# Minibinder interface with a bacterial cyclic nucleotide-binding domain-containing protein

Target, a bacterial cyclic nucleotide-binding domain-containing protein: MNSINSLNSIKCACCDARSEDIRQAFSFLSAAETEELCSYLELREWPADAVVFKEGVSADDYVGFLIEGKLVVKNKTEYWDKNIIIAILEKGAMVGEGAFLDSGPRSNDVIAVEPSRLLTLSVRKMEELIAKNPTLAIKILKRMLYIMNKRLRKAGERISELL

Starting binder: ERRRLSKAKLRRLIEKLIRFVEEEKVRHPDDRDEFQDIKDRLEDLLDKLDNDDDDVQDELEDVVDEIQVLAVKIGDEDVVEEVLDVIMEVAR

The two are predicted to dock like this:
């Protein structure tokens, strides 16, 4: 990858990231599997206070894995005009999976609270991975299911606390 | 589509947040001054509500944002969620 000479291009995903951050994000994969996955990823960067995803926008469909920085997820409530933080996402977290899975609009605002870097996987690149290495694609989907299940259980705990 | 909280609900919410912030101040001694500043603002809002100030909810929304920003700064996700729970309990 020659991203050093192209300040305007999306950087090669794993080439410009620290090995430990890559291993943390993809700890469910072998080293060989991670290397193959990286050829389907793009590295994207946001400065502090930047909007990573805007609720209601359908212009993009990638899922991201946070390898540096910190994000907050914001949304509205029935009685609150200002967006409120509903989750904090730290290094190793997955973000944006809803639009990636259902092709719908982004469900939340996601804001970088400090300089942040994501390894992103588009729907198109996932389709290419499924065609080339369906076993690896299944592992990624299982990881997404695992993360979504943890988030669902946490939401269920909050509902129980409010009843 | 969003509804404004009644004066009674705003009062209850502010009172619950004052108690919550006082508890968090005790639990987070390194951030004591920041929590105290937030508590002072909540107490000022309670006075404004008693004086029929029109913008109490707008200012309260800013104070809640400050509580959550402090929670992000100190890395305490539980504070973010507990604030949400207080809002939802009162608004219901």
């Amino acid at each position: 990858m020659n991203s050093i000479n192209s300040l305007n291009s999306i950087k090669c995903a794993c080439c410009d990231a620290r090995s430990e951050d890559i291993r943390q994000a993809f700890s469910f994969l072998s080293a060989a599997e991670t290397e193959e996955l990286c050829s389907y990823l793009e590295l994207r960067e946001w400065p502090a206070d930047a909007v990573v995803f805007k609720e209601g926008v359908s212009a993009d469909d990638y899922v991201g894995f946070l390898i540096e920085g910190k994000l907050v997820v914001k949304n509205k409530t029935e009685y609150w005009d200002k967006n409120i933080i509903i989750a904090i996402l730290e290094k190793g977290a997955m973000v944006g999976e809803g639009a990636f899975l259902d092709s719908g609009p982004r469900s939340n605002d996601v804001i970088a609270v400090e300089p942040s870097r994501l390894l992103t996987l588009s729907v198109r690149k996932m389709e290419e991975l499924i065609a080339k290495n369906p076993t690896l694609a299944i592992k990624i989907l299982k990881r997404m299911l695992y993360i979504m299940n943890k988030r669902l259980r946490k939401a269920g705990e909050r509902i129980s606390e409010l009843l | 589509e969003r509804r404004r909280l009644s004066k009674a609900k705003l009062r209850r919410l502010i009172e619950k947040l004052i108690r919550f912030v006082e508890e968090e101040k005790v639990r987070h001694p390194d951030d004591r001054d920041e929590f105290q500043d937030i508590k002072d603002r909540l107490e000022d809002l309670l006075d404004k509500l008693d004086n029929d100030d029109d913008d109490v909810q707008d200012e309260l929304e800013d104070v809640v944002d400050e509580i959550q920003v402090l929670a992000v700064k100190i890395g305490d996700e539980d504070v973010v969620e507990e604030v949400l729970d207080v809002i939802m309990e009162v608004a219901r």

All structures here are computed, and every effect on binding is a prediction rather than a measurement.

## The target's Ile84–Ile88 strand

The first variant mutates the binder with Arg4→Met/Gly75→Ser/Leu84→Ser. Arg4 forms a salt bridge with target Asp81, Gly75 has no stable contact, and Leu84, in helix 4, rests against target Ile84 and Arg158. The variant is predicted to bind better and becomes the incumbent. Met4 and Ser84 only graze the target, but Ser75 hydrogen-bonds to target Lys70 and Glu90, and binder Val80 gains target Ile86 and Ala87. These additions may outweigh the lost contacts.

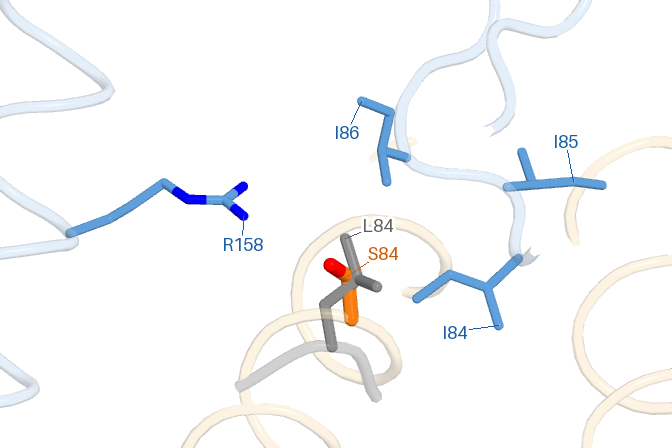
Leu84→Ser beside target Ile84, Ile85, Ile86 and Arg158, with the old side chain gray, the new one orange and target residues blue. These views use one predicted model apiece and draw its polar contacts as dashes; the text follows the consensus of the predictions, so the two can differ.

Next comes Arg2→Ile/Val80→Trp/Arg92→Lys. Arg2 lies along target Tyr79–Asp81 and pairs with the aspartate, Val80 sits against target Ile85–Ile88, and Arg92 brushes target Leu162 and Leu163. The modelled interface deteriorates sharply, and the binder cannot be placed reliably. Isoleucine cannot form the salt bridge, and tryptophan may be too large for the valine's space.

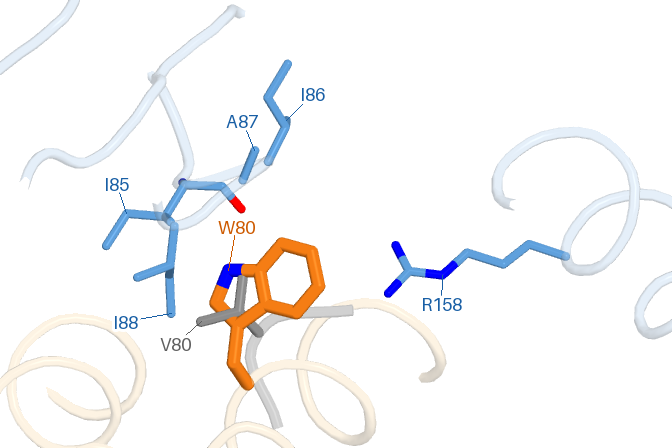
Val80→Trp with target Ile85–Ile88 and Arg158.

In Gln68→Glu/Glu77→Phe/Ala91→Val, the original glutamine, in helix 3, contacts target Ile84 and Ile85 and hydrogen-bonds to the latter's backbone. Glu77 skims target Ile88 and Lys154, and Ala91 meets target Tyr79. This variant is predicted to bind much worse. Glu68 keeps the hydrogen bond but loses Ile84, Phe77 reaches target Ile88 and Glu90, and Val91 stays on Tyr79. Placing a charge against a hydrophobic strand is one possible cost.

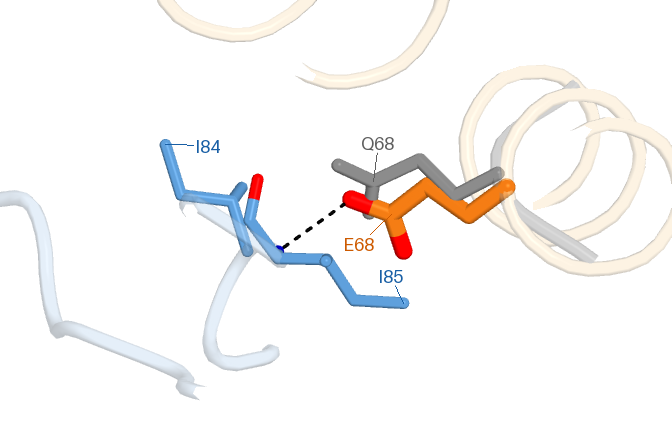
Gln68→Glu with target Ile84 and Ile85.

## The target's Tyr79–Trp80 loop and its flanks

Gln57→Asn/Asp65→Thr/Arg92→His replaces a hydrogen bond to the backbone of target Tyr79, a salt bridge to target Lys82 and a faint contact near target Leu162, respectively. The modelled interface is about as good as before, and the incumbent stays. Asn57 keeps the hydrogen bond and adds others to target Trp80, perhaps offsetting the bridge that Thr65 gives up. His92 has no stable contact.

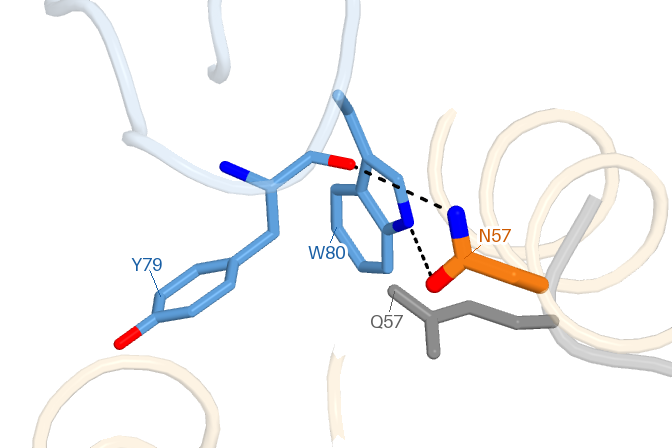
Gln57→Asn with target Tyr79 and Trp80.

Arg2→Lys/Asp62→Asn/Glu77→Gly/Ala91→Met changes the arginine on target Tyr79–Asp81, two acids with marginal contacts (Asp62 near target Lys82, Glu77 near target Ile88 and Lys154), and the alanine on Tyr79. The modelled interface improves, making this the incumbent. Lys2 preserves the arginine's contacts, while Asn62 and Gly77 remain peripheral. Met91 spreads over target Thr77, Tyr79 and Trp80, and binder Asp78 gains a salt bridge to target Lys154. Methionine's flexible reach across the aromatic rings plausibly helps, although no mutation is tested alone.

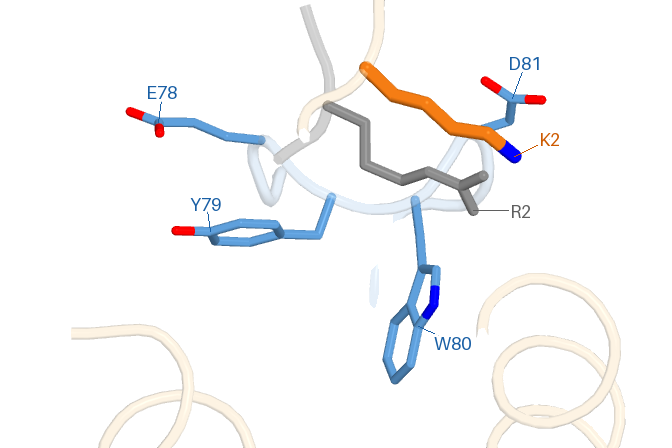
Arg2→Lys with target Glu78, Tyr79, Trp80 and Asp81.

Val83→Met/Ser84→Trp alters neighbors in helix 4, where Val83 has no stable target contact and Ser84 touches target Ile86. The pair is predicted to bind better and is carried forward. Met83 still makes no lasting contact, whereas Trp84 spans target Asn75, Thr77, Ile84 and Ile86, although binder Ile87 and Met88 lose Ile84. The broad ring probably covers surface that serine leaves open, but an indirect contribution from Met83 remains possible.

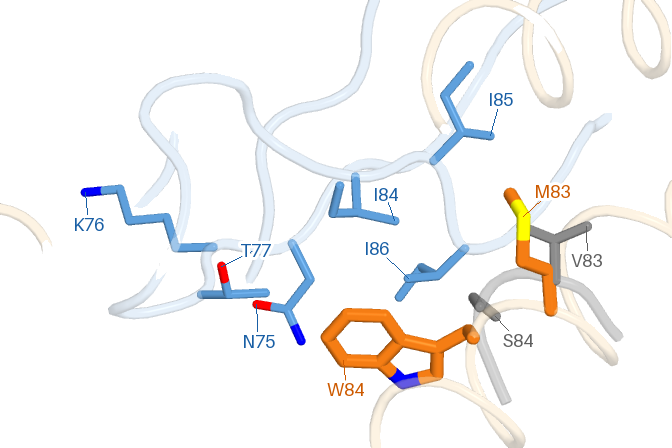
Ser84→Trp and Val83→Met with target Asn75–Thr77 and Ile84–Ile86.

## The binder's N-terminal loop and helices 3 and 4

Leu5→His/Val72→Asn/Glu81→Ser acts at separate sites. Leu5 leans on target Tyr79, binder Val72 on target Ile88 and Val113, and Glu81 pairs with target Lys154 and Arg158. Predicted binding is far worse, with no dependable placement of the binder. Polar side chains likely suit the two hydrophobic sites poorly.

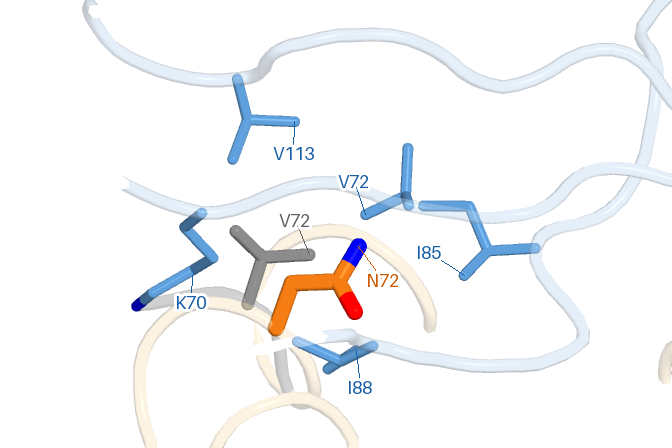
Val72→Asn, overlaid on the earlier design's pose, with target Lys70, Val72, Ile85, Ile88 and Val113.

Arg3→Glu/Val72→Ala changes that same valine and an arginine that contacts target Glu78 and Tyr79, holding Glu78 by a salt bridge and a backbone hydrogen bond. The modelled interface deteriorates severely, and the binder's position is again uncertain. Glu3 would be expected to repel Glu78, while alanine offers less hydrophobic surface. Either could be responsible.

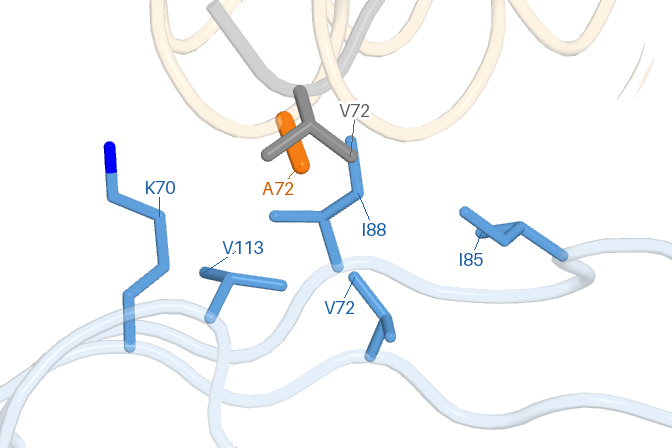
Val72→Ala with target Lys70, Val72, Ile85, Ile88 and Val113.

With Arg3→Lys/Glu34→Gln/Glu81→Ala, the mutations fall on the partner of target Glu78, a helix 2 residue without stable target contact, and the partner of target Lys154 and Arg158. Predicted binding is essentially unchanged, so the incumbent stands. Lys3 reproduces the arginine's interactions and Gln34 stays out of the interface. Ala81 still touches Arg158 but forms no salt bridges, suggesting that these are dispensable.

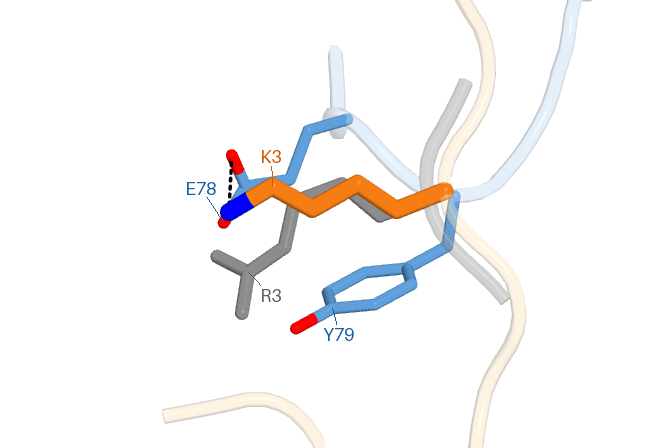
Arg3→Lys with target Glu78 and Tyr79.

Arg3→Tyr/Leu5→Arg/Asp65→Asn replaces the residues holding target Glu78, Tyr79 and Lys82. The variant is predicted to bind far worse. Tyr3 only grazes Tyr79, Arg5 and Asn65 have no stable contacts, and binder Lys2 loses its bridge to target Asp81. The grip on the target loop seems to loosen at several points together.

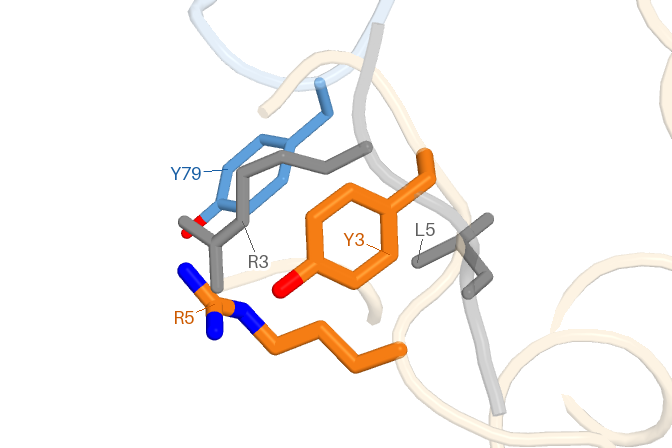
Arg3→Tyr and Leu5→Arg near target Tyr79, with the old binder overlaid on the new pose.

In Lys2→Arg/Leu60→Met/Asn62→Thr/Ser75→Lys, the outgoing lysine pairs with target Asp81, Leu60 supports target Trp80, Asn62 skims target Lys82, and Ser75 hydrogen-bonds to target Lys70. The modelled interface deteriorates greatly, leaving no trustworthy pose. Arg2 served in earlier incumbents, so likelier causes are repulsion between Lys75 and target Lys70 or a disturbed fit around Trp80.

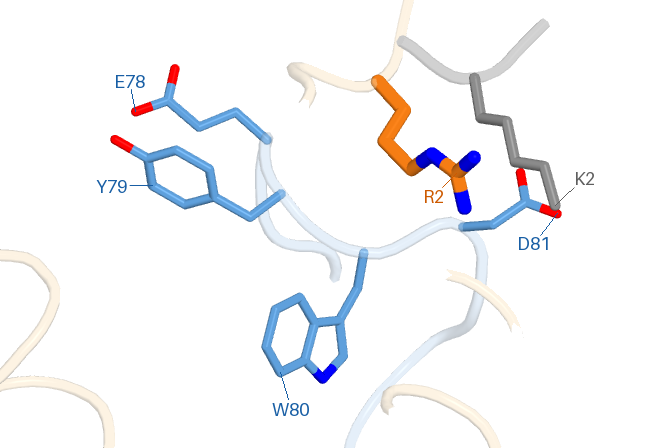
Lys2→Arg with target Glu78, Tyr79, Trp80 and Asp81.

Arg3→Lys/Glu81→Ala revisits the partners of target Glu78 and of target Lys154 and Arg158, now keeping binder Glu34. The modelled interface holds level, and the incumbent is retained. Lys3 again bridges to Glu78 and Ala81 touches Arg158, so the earlier Glu34→Gln appears to have mattered little.

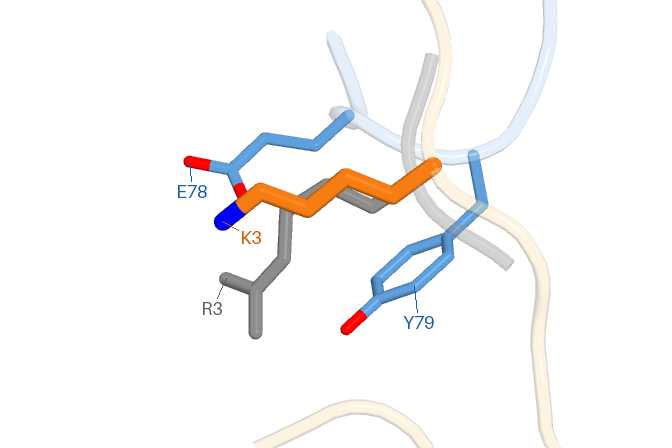
Arg3→Lys beside target Glu78 and Tyr79.

Lys2→Asn/Val80→Phe exchanges the partner of target Asp81 and the valine against target Ile85, Ala87 and Ile88. Binding is predicted to be much worse, and no reliable complex emerges. As with Ile2 and Trp80 in the binder earlier, a lost charge coincides with added bulk, so the two effects cannot be separated.

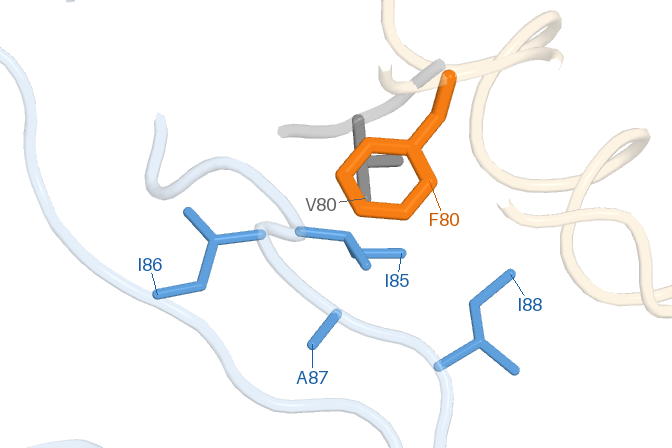
Val80→Phe with target Ile85–Ile88.

Glu81→Asp/Met88→Tyr/Met91→Leu is confined to helix 4. Glu81 bridges to target Lys154 and Arg158, Met88 has no stable contact, and Met91 covers target Tyr79 and Trp80. The modelled interface deteriorates markedly. Asp81 in the binder keeps both bridges and Tyr88 makes only glancing contacts, but Leu91 loses Trp80, and binder Glu61 releases target Lys82. A weaker hold on the loop is the likelier explanation.

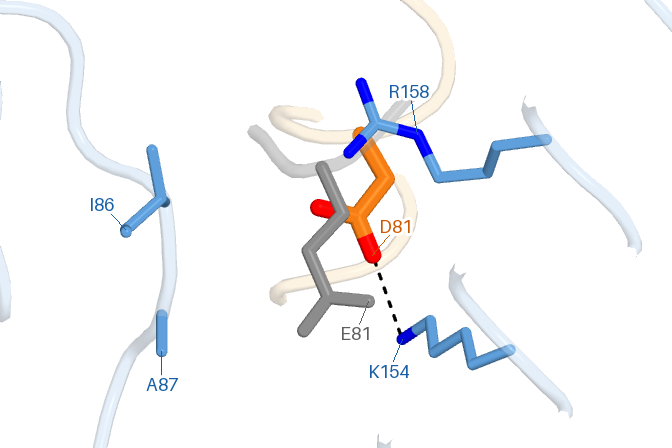
Glu81→Asp with target Ile86, Ala87, Lys154 and Arg158.

Lys2→Arg/Arg3→Glu/Leu5→Ala/Ala71→Ile changes three residues lining target Glu78–Asp81 and an alanine that brushes target Ile88. The variant is predicted to bind far worse. Arg2 stays on the loop without its salt bridge, Glu3 loses Glu78, Ala5 still meets Tyr79, and Ile71 adds little. Charge reversal at position 3 is again a plausible cause.

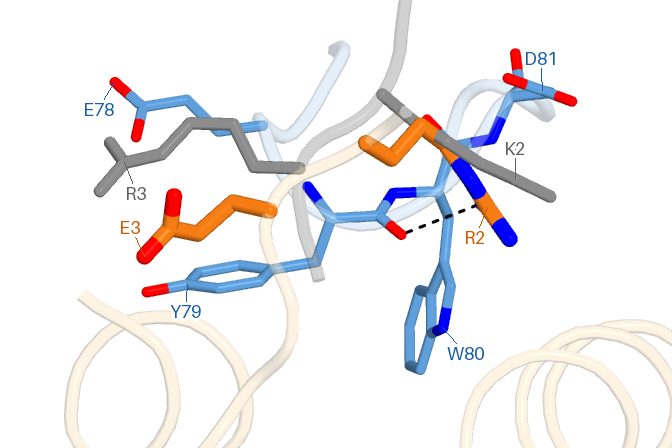
Lys2→Arg and Arg3→Glu with target Glu78, Tyr79, Trp80 and Asp81.

## The whole interface

The best design is the incumbent established by Val83→Met/Ser84→Trp. It also carries Arg2→Lys/Arg4→Met/Asp62→Asn/Gly75→Ser/Glu77→Gly/Ala91→Met and is predicted to bind far better than the starting binder, with a confidently modelled interface.

Final binder: EKRMLSKAKLRRLIEKLIRFVEEEKVRHPDDRDEFQDIKDRLEDLLDKLDNDDDDVQDELENVVDEIQVLAVKISDGDVVEEMWDVIMEVMR

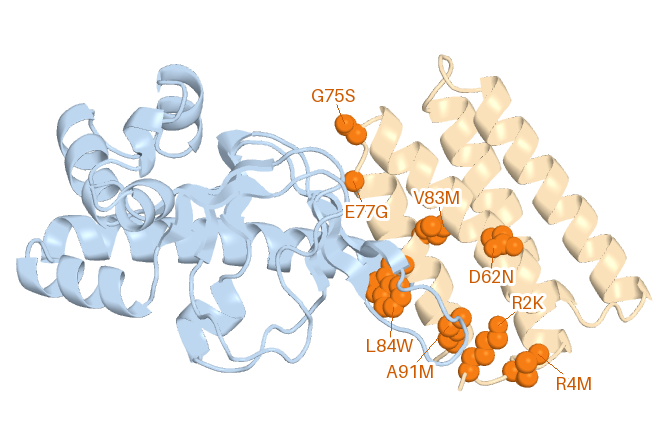
The final complex, with the target pale blue, the binder pale orange and side chains that differ from the start as orange spheres.

The predictions favor a binder that encloses the target's Tyr79–Trp80 loop with hydrophobic side chains: Leu5, Leu13, Leu60, Val64, Ile87 and Met91. Lysine or arginine at binder positions 2 and 3 complements target Asp81 and Glu78, while Gln57 and Glu61 hydrogen-bond to the loop's backbone.

Along the target's Ile84–Ile88 strand, they favor neutral Gln68, compact valines at binder positions 72 and 80, and a broad tryptophan at 84, with small, polar Ser75 beside target Lys70. Binder Asp78, Glu81 and Asp85 face target Lys154 and Arg158, though the Glu81 bridges appear optional.

The changes to avoid, all inferred from combined mutations, are losing positive charge at binder position 2 or 3, aromatic bulk at 80, polar residues at 5 or 72, a smaller residue at 72, an acid at 68 and lysine at 75.